Mutating a nanobody against a Francisella prephenate dehydrogenase family protein

The target, a Francisella prephenate/arogenate dehydrogenase family protein or one domain of it: MQKRICIIGGNGEMGQMTQNIFSKFLPEYILTIFDENDWQTPEQKLANQDIVILSVPIYLTTEIIKRTIPYLSKGTILADYTSIKKRTSRLYVS

The starting nanobody: QVQLVESGGGLVQAGGSLRLSCAASGFTYGILLAHWYRQAPGKEREWVAAILWFIGLTHYADSVKGRFTISRDNAKNTVYLQMNSLKPEDTAVYYCNVVTPTDSYREEQYWGQGTQVTVSS

Predicted starting complex, target first:
């Protein structure tokens, strides 16, 4: 079963780095990019994801987590890039 | 400077087990992804296993599925390869590879020196 991954902020600098990692090393994942315009209809891209990765500036992380959680399917793993930069990981299961 | 130090290789009889370790140090931003590769004499380097660091998601080459297990210890920045049911075909130099971010939001790869695994029949 293929895993579905969504990157919020995927077109920013860290988002593009994340895309490169998945395309180069983990190409079997079905990757969805969530950008600013997708907040008009967030459920279209956020529903039915296995993993959602936040690739947004550190000062926005808490706000984006709060905006994202209502649209996640049960069991979706939410992770943020702040944990990678600070050598800590934060995983959220809805 | 980033340094990767593999250990745990050696000589083992077919059917035996070995546990490889790769201790990573000297990077600023942590590990995004870690791999094990191997290279047998006269062959191209081949990918063996990968772990996506912050969520622990693992992947394996078909030739090692069910026999090898990749894992990591976040506190020690160490990646492991548990190798069970070893076969002579597993004989190779095993290399760890880590992917880490840079200051410019690019990824960089680093390679260890390799550790020899020899499986006798």
């Amino acid at each position: 079963m293929q895993k579905r991954i969504c990157i919020i902020g995927g077109n920013g600098e860290m988002g593009q780095m994340t895309q490169n990692i998945f395309s180069k090393f983990l190409p079997e994942y079905i990757l969805t990019i969530f950008d600013e315009n997708d907040w008009q209809t967030p459920e279209q891209k956020l529903a039915n994801q296995d993993i959602v990765i936040l690739s947004v500036p550190i000062y926005l992380t808490t706000e984006i987590i709060k905006r994202t959680i209502p649209y996640l399917s049960k069991g979706t793993i939410l992770a943020d890039y702040t944990s990678i930069k600070k050598r800590t990981s934060r995983l959220y299961v809805s | 400077q980033v340094q990767l130090v593999e250990s745990g290789g050696g000589l083992v009889q077919a059917g035996g087990s070995l546990r490889l370790s790769c201790a990573a140090s000297g990077f600023t931003y942590g590990i995004l992804l870690a791999h094990w590769y191997r290279q047998a004499p006269g062959k191209e380097r081949e990918w063996v296993a990968a772990i996506l660091w912050f969520i622990g998601l693992t992947h394996y080459a078909d030739s090692v599925k069910g026999r090898f297990t990749i894992s990591r210890d976040n506190a020690k920045n160490t990646v492991y390869l548990q190798m069970n049911s070893l076969k002579p075909e597993d004989t190779a130099v095993y290399y760890c590879n880590v992917v880490t971010p840079t200051d410019s939001y690019r990824e960089e790869q680093y390679w260890g020196q390799g550790t020899q695994v020899t499986v006798s029949s």

The site is largely hydrophobic. Target helices supply Met14, Met17, Ile21, Phe22, Phe25, Tyr81 and Ile84, along with charged Glu13 and Lys85. Strands add Ile51, Ile53 and Ala79, and a loop adds Leu26 and Tyr29.

All structures and outcomes here are computed from models, not measured. Each variant is made from, and compared with, the best design so far, called the reference. Numbering is sequential along each chain. Mutated residues are always the binder's, and the residues they touch are the target's.

1. Phe54 in CDR2 rests on Ile84 and makes a backbone hydrogen bond to Ser89. Is predicted binding weaker or stronger with Phe54 to Leu? Result: Neither, so the reference stays. Leucine meets Ile53, Ala79 and Ser89, apparently an even trade.

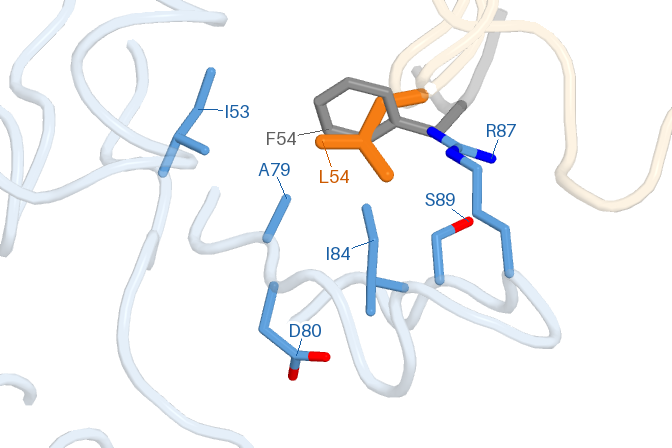
Phe54 to Leu, with the old side chain gray, the new orange, and target residues including Ile53, Ala79 and Ile84 blue. Each close-up shows one of several predicted models, with close polar atoms joined by dashes; the text follows the consensus of the predictions, so the two can differ.

2. In CDR3, Tyr105 touches Glu13 and Met14, and Glu107 touches Ile21. Do Tyr105 to Lys and Glu107 to Lys reduce predicted binding? Result: Yes. No reliable pose emerges, so contacts cannot explain the loss or divide the blame.

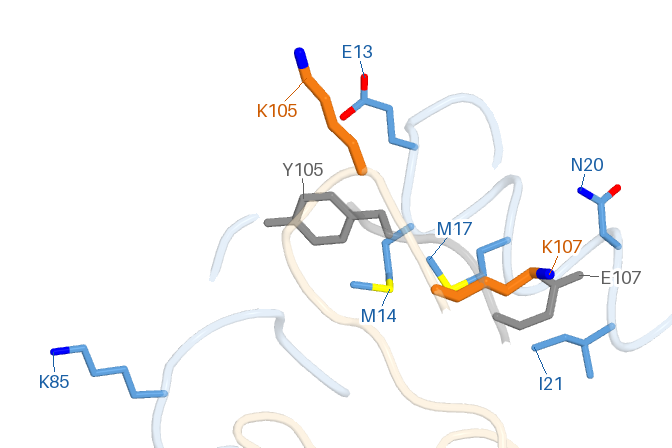
Tyr105 to Lys and Glu107 to Lys, with target Glu13, Met14 and Ile21.

3. Is Tyr105 to Met alone, at that contact with Glu13 and Met14, a predicted improvement? Result: No, roughly equal, and it is not kept. Methionine holds both partners, and binder Val99 gains Ile21. A long nonpolar chain seems able to replace the ring.

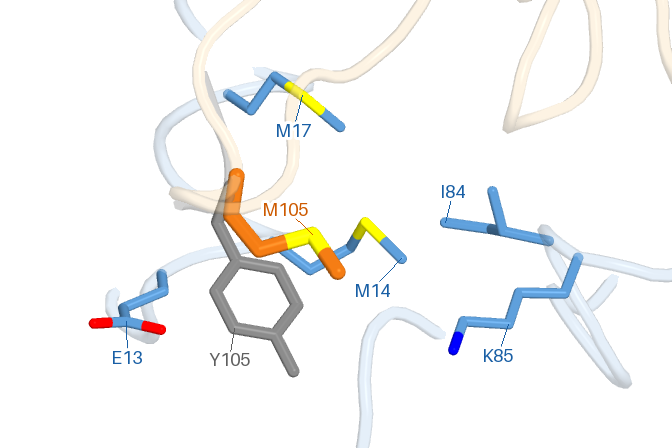
Tyr105 to Met, with target Glu13, Met14 and Met17.

4. In CDR1, Leu32 lies against Met17 and Ile21, and Leu33 against Phe25. Is modelled binding weaker or stronger with Leu32 to Ser and Leu33 to Tyr? Result: Weaker. The pose is uncertain, so lost hydrophobic packing is only a guess.

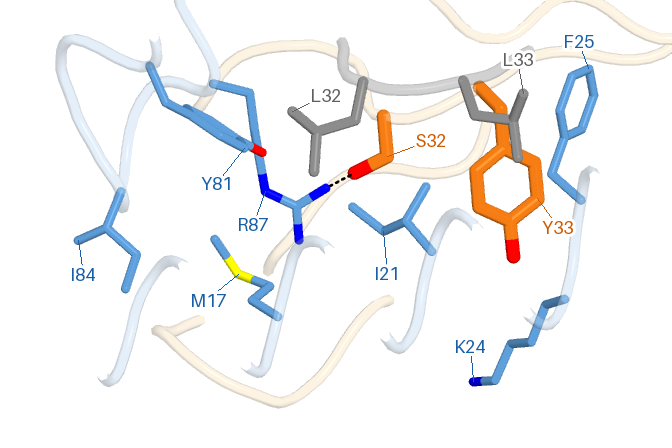
Leu32 to Ser and Leu33 to Tyr, with target Met17, Ile21 and Phe25.

5. Val99 in CDR3 touches Phe25. Is the Val99 to Thr variant expected to bind less well? Result: No, far better, and it becomes the reference. Threonine, similar in shape but polar, has no lasting target contact. Binder Phe54 now packs against Ser89, Leu57 reaches Phe22, and Thr58 makes a backbone hydrogen bond to target Tyr29, while binder His59 loses Tyr29 and Pro101 loses Met17. The benefit appears indirect.

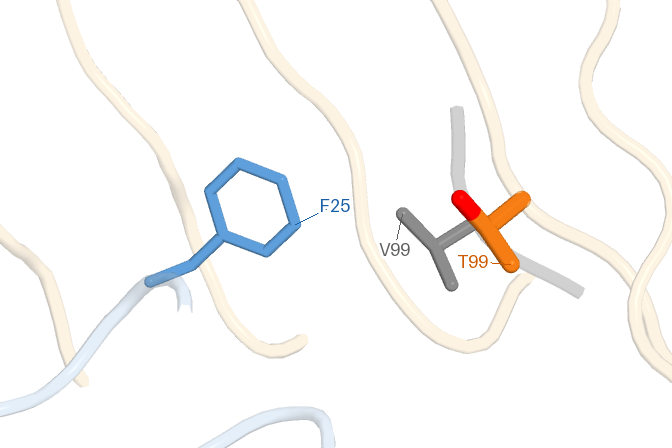
Val99 to Thr, with target Phe25.

6. The binder's own Tyr29, in CDR1, touches Ile84 and Lys85, while its Phe54 touches Ile53, Ala79, Tyr81 and Ser89. Are Tyr29 to Phe and Phe54 to Leu a predicted improvement? Result: Yes, and both enter the reference. Phe29 keeps Lys85, and Leu54 exchanges Ser89 for Asp80. Binder Leu32 loses Met17, but Gly30 gains a backbone-to-backbone hydrogen bond with Ile84, which may help. Neither mutation earns the credit alone.

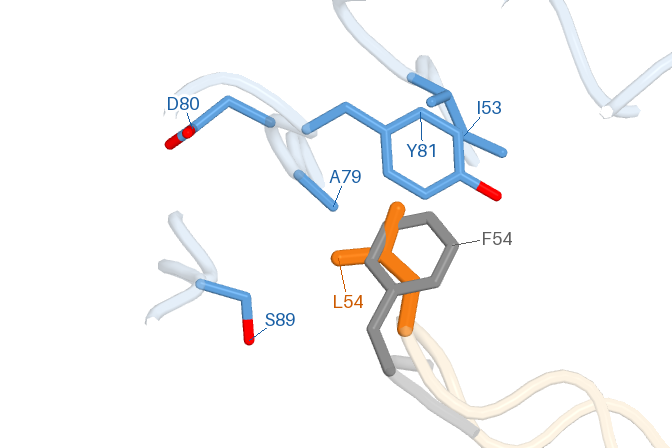
Phe54 to Leu, with target Ile53, Ala79, Asp80 and Tyr81.

7. Leu57 in CDR2 sits among target Ile5, Phe22, Tyr29 and Ile51. Is predicted binding weaker or stronger with Leu57 to Arg? Result: Far weaker. Arginine touches Leu26 and hydrogen-bonds to Tyr29, but gives up leucine's cluster, which probably suits a charge poorly.

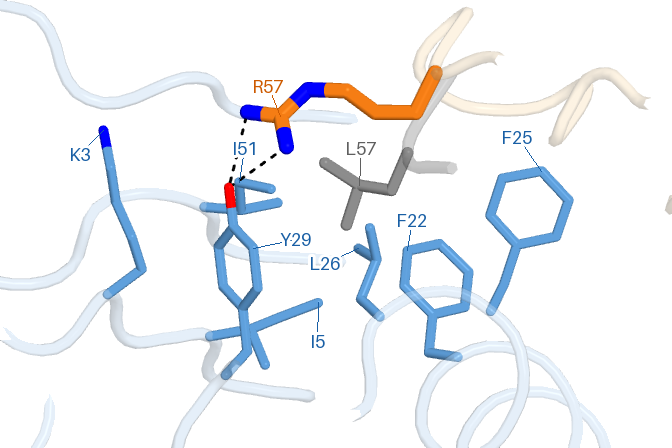
Leu57 to Arg, with target Ile5, Phe22, Leu26, Tyr29 and Ile51.

8. Leu33 touches Ile21 and Phe25, Gly56 in CDR2 has no steady partner, and Leu57 occupies its cluster. Do Leu33 to Met, Gly56 to Ala and Leu57 to Arg reduce predicted binding? Result: Yes. Met33 keeps both partners, Ala56 finds none, and Arg57 again meets Leu26 and Tyr29. The pose shifts, with gains elsewhere that apparently fall short of the lost packing.

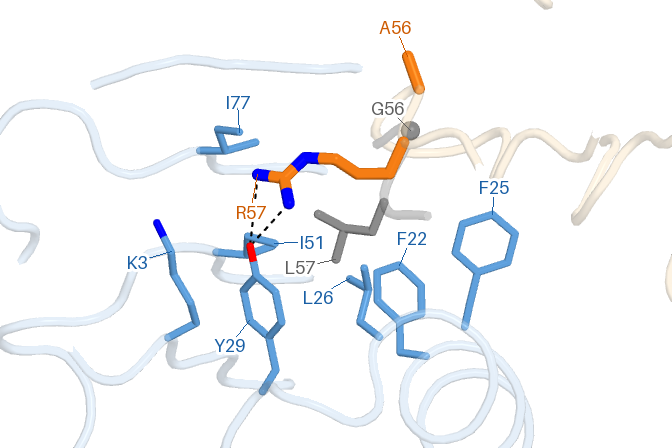
Leu57 to Arg and Gly56 to Ala, with target Phe22, Leu26 and Tyr29.

9. Arg106 in CDR3 only grazes Met17. Is Arg106 to Lys a predicted improvement? Result: No, roughly equal, and the reference stays. Lysine keeps the charge and the glancing contact, so little seems to change.

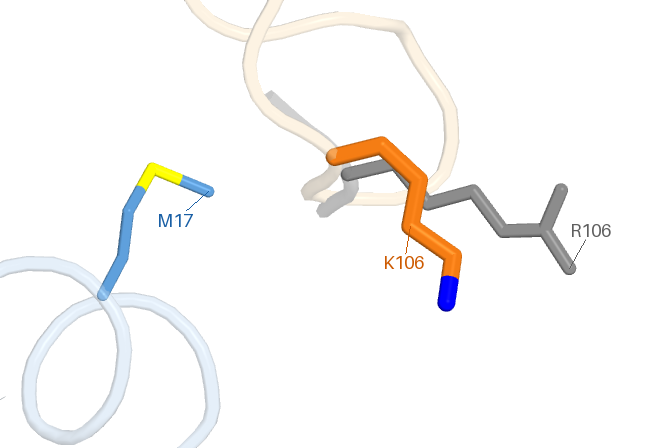
Arg106 to Lys, with target Met17.

10. In CDR1, Thr28 brushes Lys85 and Phe29 leans on it, while Leu57 has its cluster. Is modelled binding weaker or stronger with Thr28 to Asp, Phe29 to Trp and Leu57 to Val? Result: Far weaker. The Lys85 contacts persist, but the shorter Val57 touches only Leu26. Losing the cluster is a plausible cause, though not isolated.

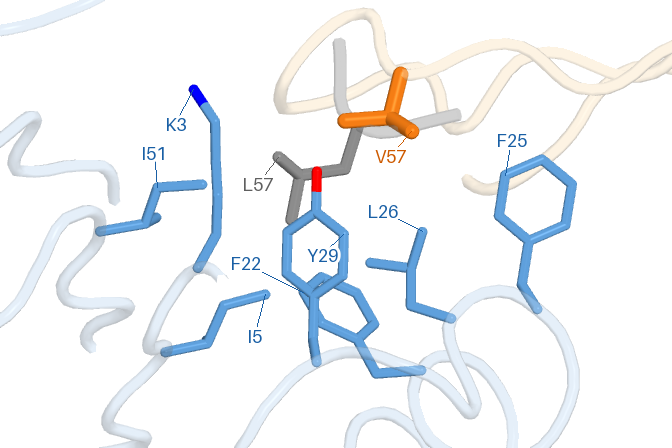
Leu57 to Val, with target Ile5, Phe22, Leu26 and Ile51.

11. Leu33 still meets Ile21 and Phe25, and Leu57 its cluster. Do Leu33 to Met and Leu57 to Arg reduce predicted binding? Result: Yes, greatly. Met33 holds its partners, and Arg57 bonds to Tyr29 and forms a salt bridge with Glu28, apparently too little compensation. Variant 8 differs only by Ala56 and loses less, suggesting that alanine softens the cost.

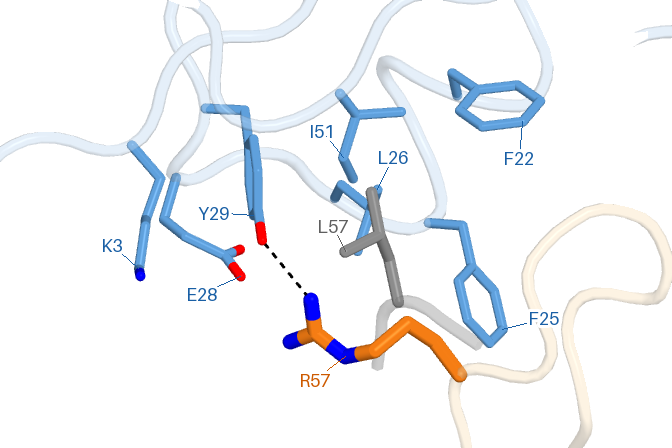
Leu57 to Arg, with target Phe22, Glu28 and Tyr29.

12. Pro101 in CDR3 touches Ile84, Gly56 lacks a partner, and Leu57 has its cluster. Are Gly56 to Ala, Leu57 to Arg and Pro101 to Ala a predicted improvement? Result: Yes, and all three enter the reference. Ala56 stays free, Arg57 hydrogen-bonds to Tyr29, and Ala101 meets Met17. The pose shifts: binder Phe29 gains Tyr81, Leu32 regains Met17 and Ala50 gains Phe25, although His35 and Trp47 leave Phe25. Replacing glycine and proline alters backbone flexibility, perhaps allowing a fit that suits arginine.

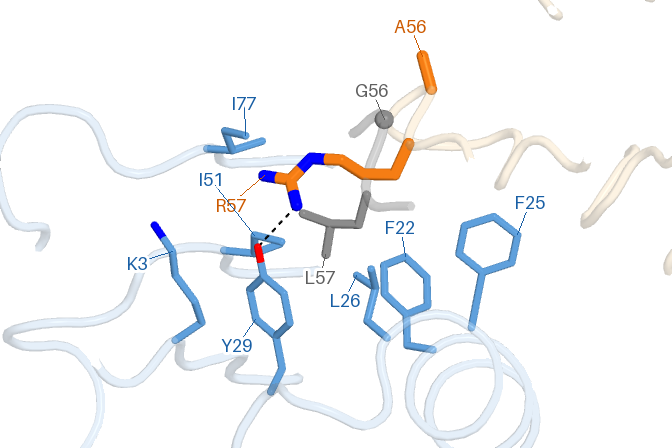
Leu57 to Arg and Gly56 to Ala, with target Phe25, Leu26 and Tyr29.

13. Arg57 bonds to Tyr29, and Thr99 has no steady partner. Is predicted binding weaker or stronger with Arg57 to Leu and Thr99 to Val? Result: Far weaker. Leu57 touches Lys3, Tyr29 and Ile51, and Val99 regains Phe25, but the pose moves and binder Ala50 and Leu52 lose Phe25. Variant 5 suggests that valine bears some of the blame.

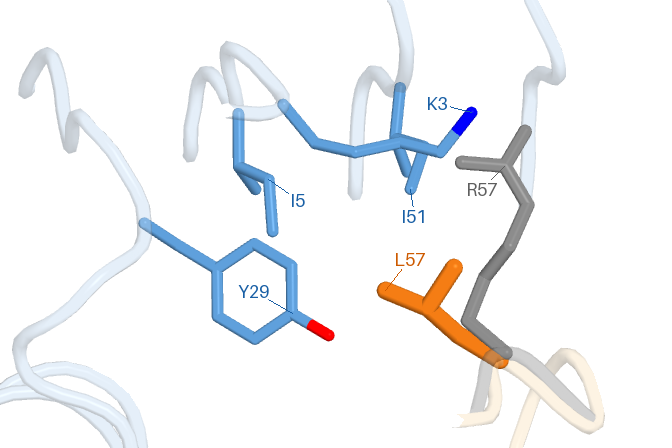
Arg57 to Leu, with the old binder laid onto the new pose beside target Lys3, Tyr29 and Ile51.

14. Arg57 bonds to Tyr29, and Tyr105 covers Glu13, Met14 and Met17. Do Arg57 to Tyr and Tyr105 to Arg reduce predicted binding? Result: Yes, greatly. Tyr57 touches Leu26 without the hydrogen bond. Arg105 forms a salt bridge with Glu13 but leaves both methionines. Either loss could matter.

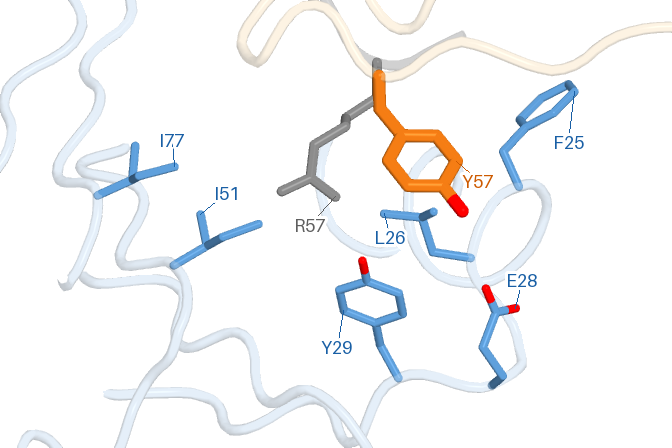
Arg57 to Tyr, with target Phe25, Leu26 and Tyr29.

15. Leu52 in CDR2 touches Phe22, Phe25 and Leu26, and Arg57 bonds to Tyr29. Are Leu52 to Ile and Arg57 to Gln a predicted improvement? Result: No, a large step backward. Gln57 keeps the hydrogen bond, but binder Ile52, Ala50 and His59 all lose Phe25. Earlier branching at 52, or a shorter, neutral chain at 57, may disturb packing around that ring.

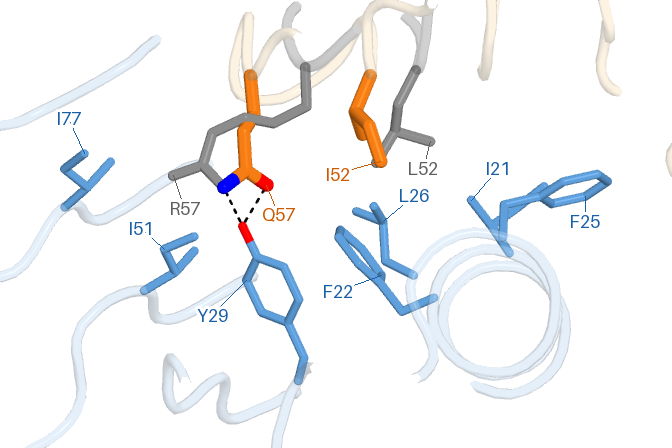
Leu52 to Ile and Arg57 to Gln, with target Phe22, Phe25 and Tyr29.

16. Leu32 touches Met17 and Ile21; Leu54 touches Phe22, Ile53, Ala79, Tyr81 and Ile84; Glu107 touches Ile21. Is modelled binding weaker or stronger with Leu32 to Glu, Leu54 to Thr and Glu107 to Ala? Result: Far weaker. There is no dependable pose to inspect, but burying charged or polar groups against these hydrophobic patches is likely costly.

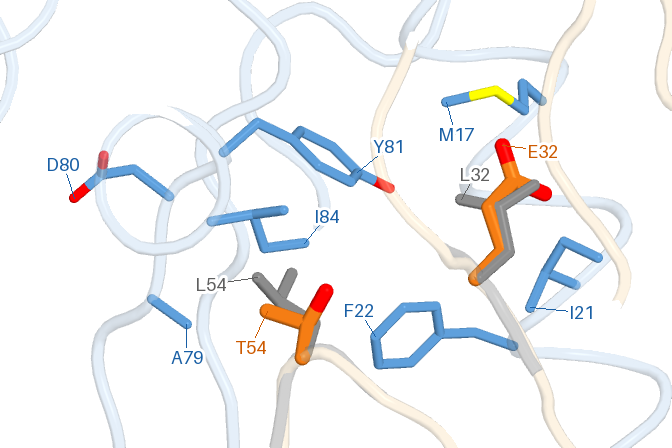
Leu54 to Thr and Leu32 to Glu, laid onto the earlier design's pose beside target Met17, Ile21 and Tyr81.

17. Leu32 and Leu54 have those same partners, and Thr58 in CDR2 grazes Phe25. Do Leu32 to Met, Leu54 to Val and Thr58 to Asp reduce predicted binding? Result: Yes, greatly. In a shifted pose, Met32 adds Met14 and Tyr81, Val54 keeps only Tyr81, and Asp58 has no steady contact. Valine may be too short for its pocket, though its effect is not isolated.

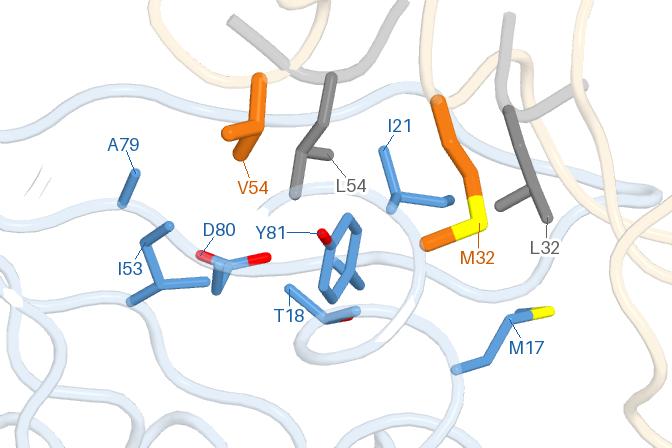
Leu54 to Val and Leu32 to Met, with target Met17, Ile53, Ala79 and Tyr81.

18. Tyr105 covers Glu13, Met14 and Met17. Is Tyr105 to Ser a predicted improvement? Result: No, a large step backward. Serine reaches only Glu13. Since methionine is tolerated in variant 3, nonpolar reach probably matters more than the hydroxyl.

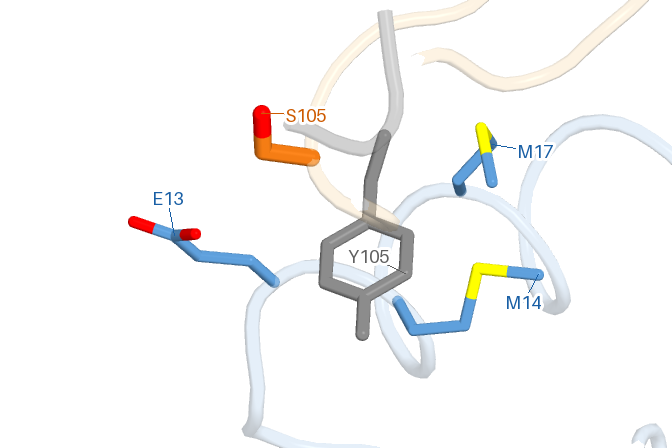
Tyr105 to Ser, with target Glu13, Met14 and Met17.

The best design is variant 12, with a confidently modelled interface and far better predicted binding than the start. It carries Tyr29 to Phe, Phe54 to Leu, Gly56 to Ala, Leu57 to Arg, Val99 to Thr and Pro101 to Ala.

Its sequence: QVQLVESGGGLVQAGGSLRLSCAASGFTFGILLAHWYRQAPGKEREWVAAILWLIARTHYADSVKGRFTISRDNAKNTVYLQMNSLKPEDTAVYYCNVTTATDSYREEQYWGQGTQVTVSS

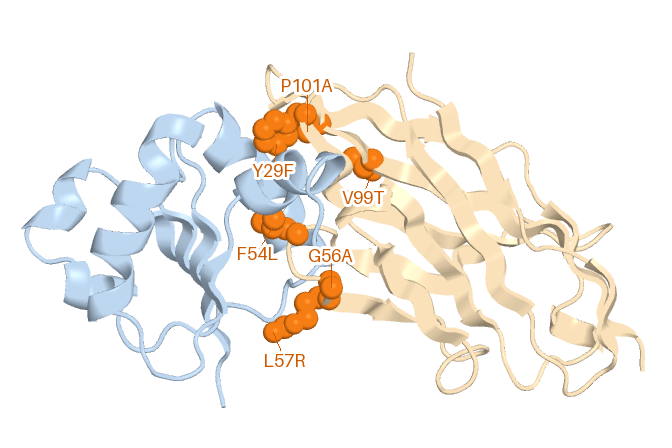
The final complex, with the target pale blue, the binder pale orange and side chains that differ from the start as orange spheres.

What does this target want from a binder? The predictions favor broad hydrophobic coverage: binder Leu32 on target Met17 and Ile21; binder Leu33, Ala50, Leu52 and His59 around target Phe25; leucine or phenylalanine at binder 54 against target Ile53, Ala79 and Tyr81; and tyrosine, or perhaps methionine, at binder 105 over target Met14.

They also favor threonine over valine at binder 99, despite its lack of steady contact. Binder 57 depends on context: leucine suits the earlier pose, while arginine, hydrogen-bonded to target Tyr29, comes out ahead only alongside Ala56 and Ala101. The predictions argue against serine at 105 and, from combined mutations only, against polar residues at 32, short ones at 54, and trading hydrophobic packing for a salt bridge.